Side-chain swaps in a minibinder against a Janibacter DUF3263 protein

The target is a DUF3263 domain-containing protein from Janibacter, possibly a single domain of it.

Target sequence: MSELEEQLLEVWRRWPHDQQRGRRVAAYKVLGLTEVRALQIVNGLLTDPAAWGHDPVTVARLRRLRDSRVRRAG

Starting binder sequence: SDERLYRFVERVMRLFLADAPEGQRERVVRDLRAASPEDQVDALLGAARHPPGPRERRERLLREIEAALAAPDGLERLGEEHLAAIERILRE

Folding the sequences together gives this model.
Amino acid sequence: MSELEEQLLEVWRRWPHDQQRGRRVAAYKVLGLTEVRALQIVNGLLTDPAAWGHDPVTVARLRRLRDSRVRRAG
Amino acid sequence: SDERLYRFVERVMRLFLADAPEGQRERVVRDLRAASPEDQVDALLGAARHPPGPRERRERLLREIEAALAAPDGLERLGEEHLAAIERILRE
Repeated sequence: MSELEEQLLEVWRRWPHDQQRGRRVAAYKVLGLTEVRALQIVNGLLTDPAAWGHDPVTVARLRRLRDSRVRRAG
Repeated sequence: SDERLYRFVERVMRLFLADAPEGQRERVVRDLRAASPEDQVDALLGAARHPPGPRERRERLLREIEAALAAPDGLERLGEEHLAAIERILRE
């Protein structure tokens, strides 16, 4: 798992709530990423064994958030 | 029973993270303690579904964890036996 991927998980660990989106976007910009690109990378981490071994609490929270958004959209 | 759930989740997670740096392991455990019971179970099951290694070992690991979580007496009487089985599977 790359340093960038670890940093993205840390962004979500620190600012996990919906009202903290502005802080996350600012952090993505420091990392050289658009929000779209950051979320694409994060989505790929949800099935990556290295991500689960690194920060399983944050990955689980992200997966539940994605699943709840899919249920509401469907 | 929430304290017993947390202690089971913490113990198994420490086994999953046995080779991780101490700072990483203790951060995960701290975040688990602060998490809801639902988040604790999700983190445990997610880690168990995505381990490195053979699929057969993953399936056995998941069966042991799910059996412990479903126990009628909760985690009190059977938790130690399930923890020992989980540790044996992980050492393979």

Every structure here, and every gain or loss in binding, was estimated by computation rather than measured.

The first mutant was D39Q. Asp39, in the binder's third helix, formed a salt bridge with the target's Arg64. Should D39Q be adopted, the prediction ran, the target would be held far more weakly. The mutant could not be placed reliably on the target. Glutamine can hydrogen-bond but has no charge, so the attraction to arginine probably mattered. The starting design remained the baseline.

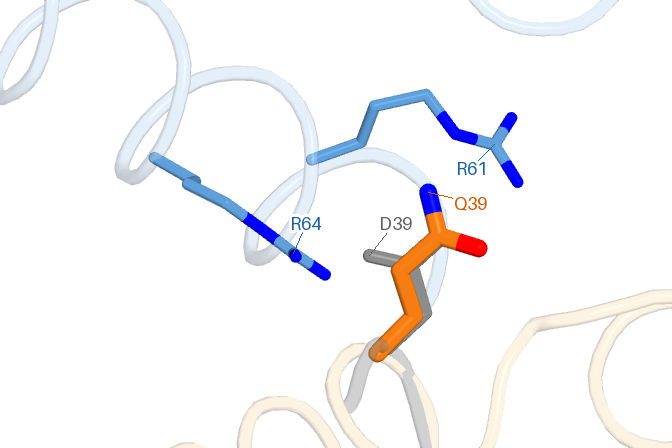
D39Q laid onto the earlier design's pose, with the old side chain gray, the new one orange and the target's Arg61 and Arg64 blue. The close-ups each come from a single predicted structure, whose polar contacts are dashed; the discussion ignores those that don't recur across predictions.

Next came L61I, in the binder's fourth helix, where Leu61 had no lasting contact with the target. In a word, the predicted binding was better. Ile61 also stayed off the target, while hydrogen bonding from binder Gln24 to the target's His54 backbone and the salt bridge from binder Glu38 to target Arg64 disappeared. These contacts did not explain the gain. L61I entered the baseline.

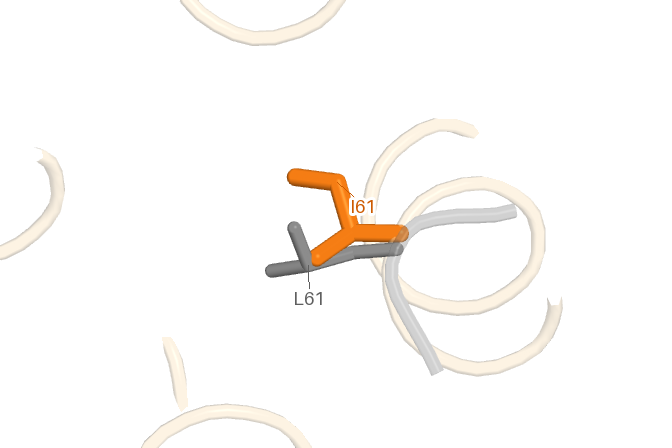
L61I, with no target residue close enough to be drawn.

A43L enlarged Ala43, a third-helix residue that rested against the target's Pro56 and Val57. Versus the baseline, this mutant was predicted to be much the weaker binder. No dependable bound arrangement emerged. Leucine suits nonpolar surfaces, but where the chains approached this closely there was probably no room for it.

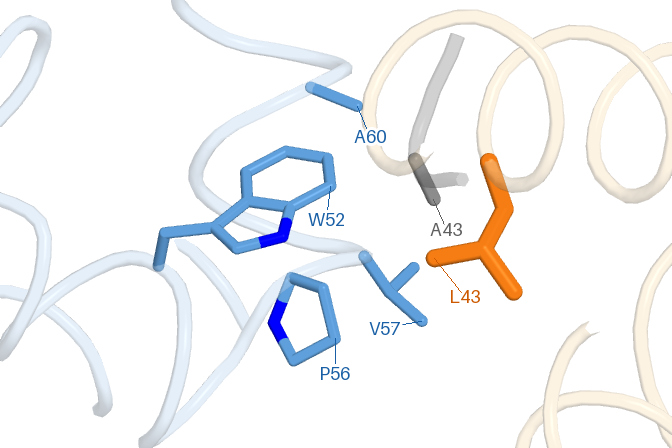
A43L with the target's Trp52, Pro56, Val57 and Ala60.

D42Y replaced the neighboring Asp42, which formed a salt bridge with the target's Arg64. Following this swap, the modelled complex showed greatly impaired binding. Tyr42 lay against the target's Ala60, Arg63 and Arg64, but its salt bridge was gone, as was one between binder Asp39 and target Arg61. The added surface contact apparently could not repay the lost charge pairing.

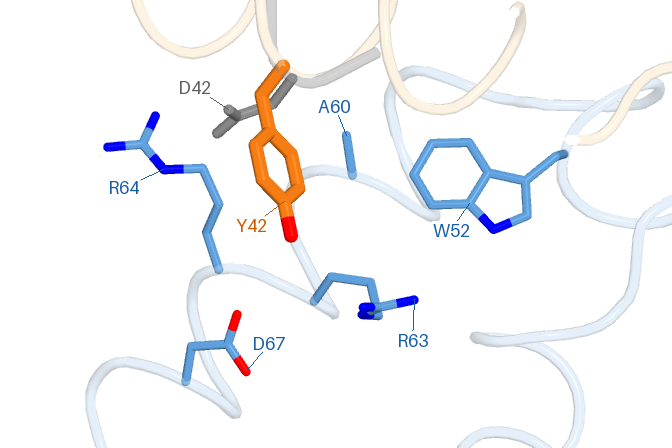
D42Y with the target's Trp52, Ala60, Arg63, Arg64 and Asp67.

D31S altered the binder's second helix. Asp31 paired with the target's Arg13 and touched its Val57, but also sat near the like charge of its Asp55. With serine adopted, the target was expected to be held much more loosely. Ser31 kept the Val57 contact and shed both charge interactions. The attraction to Arg13 may have been worth more than relief from the repulsion.

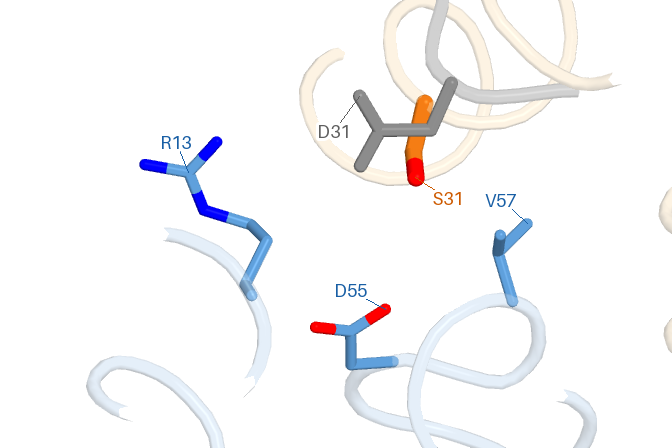
D31S with the target's Arg13, Asp55 and Val57.

A43V put a small branched side chain where the binder's alanine met target Pro56 and Val57. The computed effect on binding could be summed up as far worse. Val43 still touched both, but the surroundings shifted: binder Met13 and Ala47 reached the target's Trp52, while binder His50 lost its hydrogen bond to that residue. Even this modest extra bulk seemed to disturb the fit.

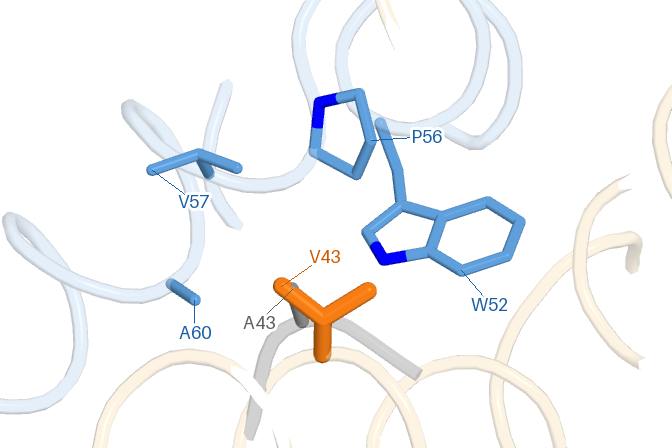
A43V with the target's Trp52, Pro56, Val57 and Ala60.

V28T changed Val28, which leaned on the target's Pro56 from the second helix. Compared with the baseline, the mutant was probably the weaker binder, according to the prediction. Thr28 kept that contact, though binder Arg27 lost its hydrogen bond to the target's His54 backbone. Threonine is shaped like valine but trades a methyl for a hydroxyl, likely a poor match for proline's nonpolar ring.

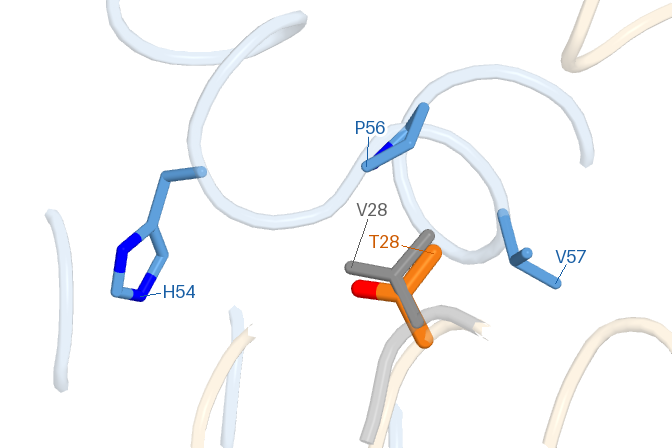
V28T with the target's His54, Pro56 and Val57.

D31F placed an aromatic ring where the binder's aspartate had bridged to target Arg13, beside Asp55 and Val57. After the swap, predicted binding fell sharply. The modelling gave no trustworthy position for the binder. Small serine and large phenylalanine had now both fared badly, pointing to the missing negative charge, although the ring may also have crowded the site.

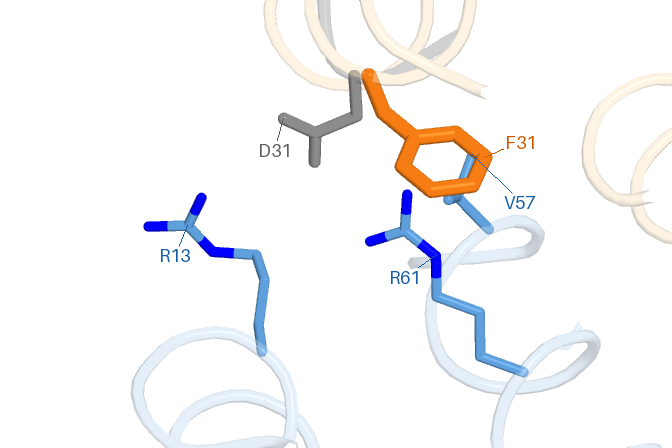
D31F laid onto the earlier design's pose, with the target's Arg13, Val57 and Arg61.

D42I exchanged the binder aspartate paired with target Arg64 for a branched hydrocarbon. Were it adopted, the modelled hold on the target would be weaker. Ile42 touched the target's Trp52 and Ala60 instead, and binder Asp39 again lost its bridge to target Arg61. The penalty was smaller than with tyrosine, but here too nonpolar contact seemed a poor substitute for charge.

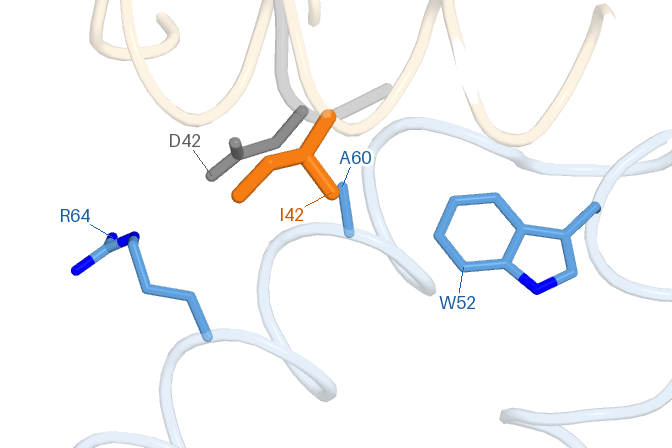
D42I with the target's Trp52, Ala60 and Arg64.

M13D moved to the binder's first helix, where Met13 contacted the target's Pro56. Put briefly, predicted binding was much worse. The way the two chains met became uncertain. Aspartate is short and charged, so it probably withdrew nonpolar cover from the proline and was costly to shield from water.

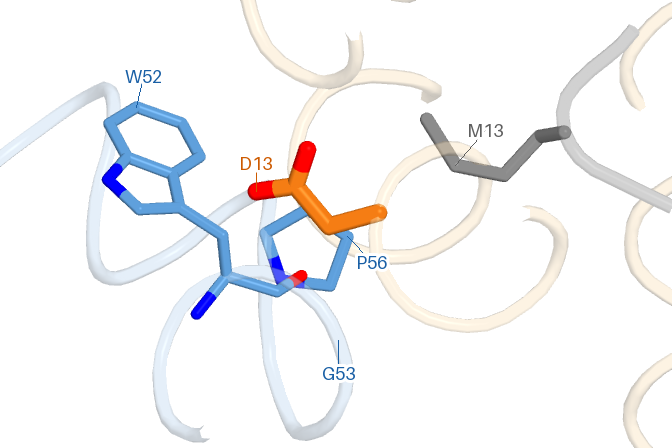
M13D laid onto the earlier design's pose, with the target's Trp52, Gly53 and Pro56.

R27Q shortened Arg27, a second-helix residue that lay alongside the target's Arg13 and hydrogen-bonded to its His54 backbone. Against the baseline, the mutant was computed to be by far the weaker binder. Gln27 still touched Arg13 but lost the hydrogen bond. Binder Gln24 bonded to that backbone instead, apparently without compensating. Arginine's long reach and hydrogen-donating tip probably suited this spot.

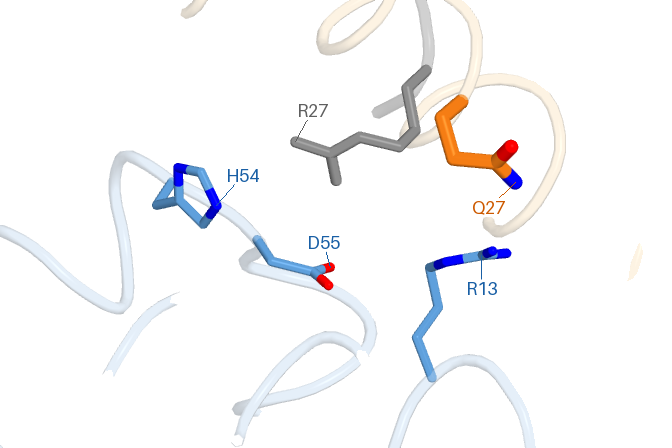
R27Q with the target's Arg13, His54 and Asp55.

M13F put a ring in place of the binder methionine that touched target Pro56. Following the swap, the complex showed improved binding in the prediction. Phe13 kept the proline contact. Binder Arg27 engaged target His54 more extensively, and binder Ala35 reached target Val57 as Asp31 and Ala43 left it, while the binder's His50 lost its hydrogen bond to target Trp52. Aromatic rings stack well on proline, a plausible reason that also fitted aspartate's poor showing. The baseline now carried L61I+M13F.

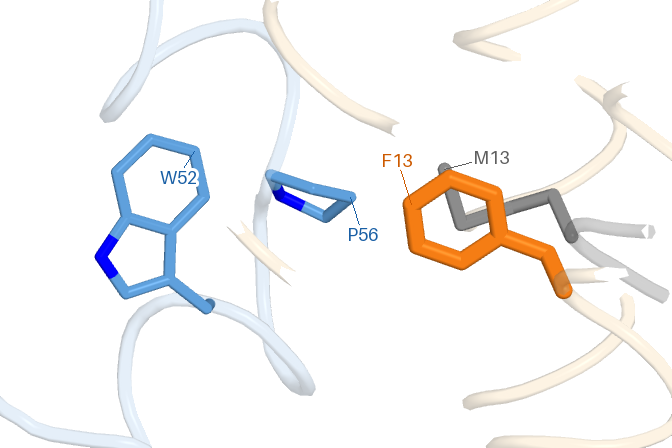
M13F with the target's Trp52 and Pro56.

L32F enlarged Leu32, which met the target's Val57 from the second helix. Should this swap be adopted, the predicted grip on the target would be far weaker. Phe32 still touched Val57, but binder Arg27 lost its hydrogen bonding to target His54 and sat near the like charge of target Arg13. Binder Gln24 also switched from the target's Gly53 backbone to that of His54. The bulkier ring may have nudged the helix out of place.

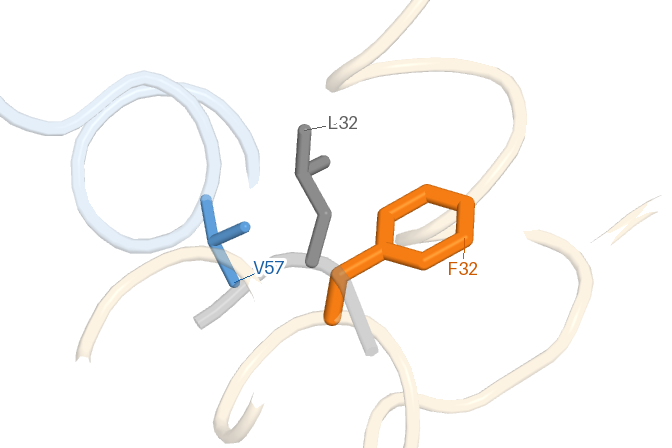
L32F with the target's Val57.

Q24K changed Gln24, also in the second helix, which hydrogen-bonded to the backbone of the target's Gly53. One word for the predicted binding would be worse. Lys24 rested against the target's His54 without making that bond. Glutamine's amide presumably had a length and geometry that the flexible, charged lysine could not reproduce.

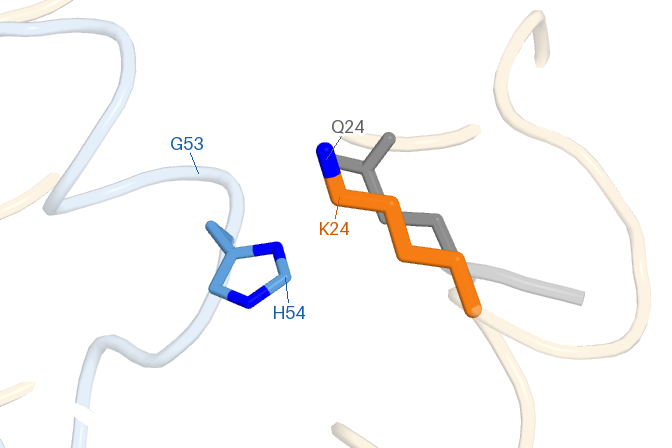
Q24K with the target's Gly53 and His54.

A43E introduced a charge at the binder's Ala43, which in this baseline touched target Pro56. Versus the baseline, the mutant was expected to bind far more weakly. It had no convincing placement on the target. As with leucine and valine, size was the likely problem, perhaps compounded by burying an acid against a nonpolar patch.

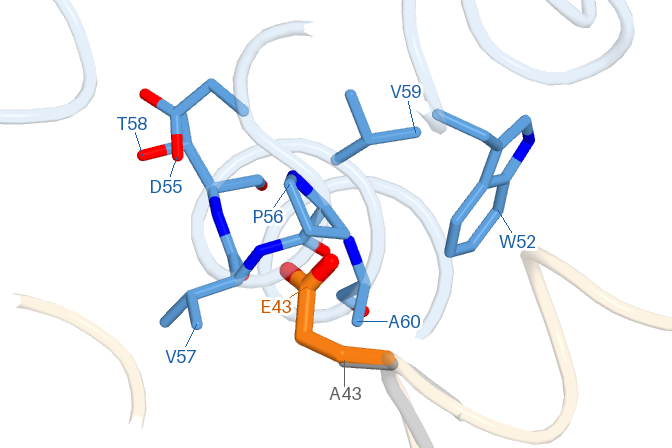
A43E laid onto the earlier design's pose, with the target's Trp52 and Asp55 through Ala60.

D42F substituted an aromatic ring for the binder aspartate that bridged to target Arg64. With this swap, the computed complex showed severely impaired binding. Phe42 touched Arg64 but could not form a salt bridge. Tyrosine, isoleucine and phenylalanine all lacked the negative charge, the simplest explanation for their shared decline.

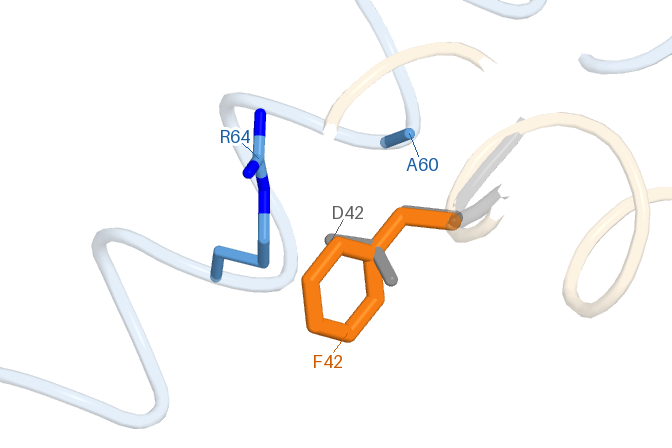
D42F with the target's Ala60 and Arg64.

The best design overall was L61I+M13F, with a confidently modelled interface and predicted binding far better than at the start.

Final binder sequence: SDERLYRFVERVFRLFLADAPEGQRERVVRDLRAASPEDQVDALLGAARHPPGPRERRERILREIEAALAAPDGLERLGEEHLAAIERILRE

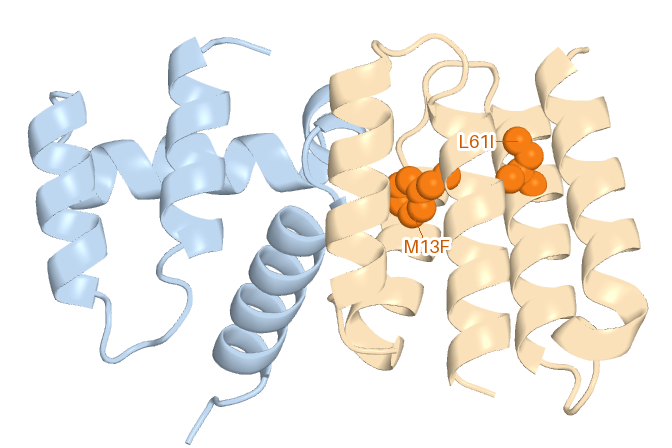
The whole final complex, with the target pale blue, the binder pale orange and the side chains that differ from the start as orange spheres.

The predictions favored a close nonpolar fit around the target's Pro56 and Val57, with phenylalanine at binder position 13, valine at 28, leucine at 32 and a small alanine at 43. They disfavored polar replacements at 13 and 28, and extra bulk at 32 and 43. Away from the interface, isoleucine was preferred at binder position 61 for reasons that remained unclear.

Around that patch, the predictions favored specific polar partners. Binder Asp39 and Asp42 supplied negative charge for the target's Arg61 and Arg64, joined by the untested Glu38, while binder Gln24 and Arg27 hydrogen-bonded to the backbone of the target's Gly53 and His54. Aspartate was also preferred at binder position 31, although its bridge to target Arg13 was absent from the final model. The swaps to avoid were those that gave up these charges or hydrogen bonds, even when they offered more nonpolar contact in return.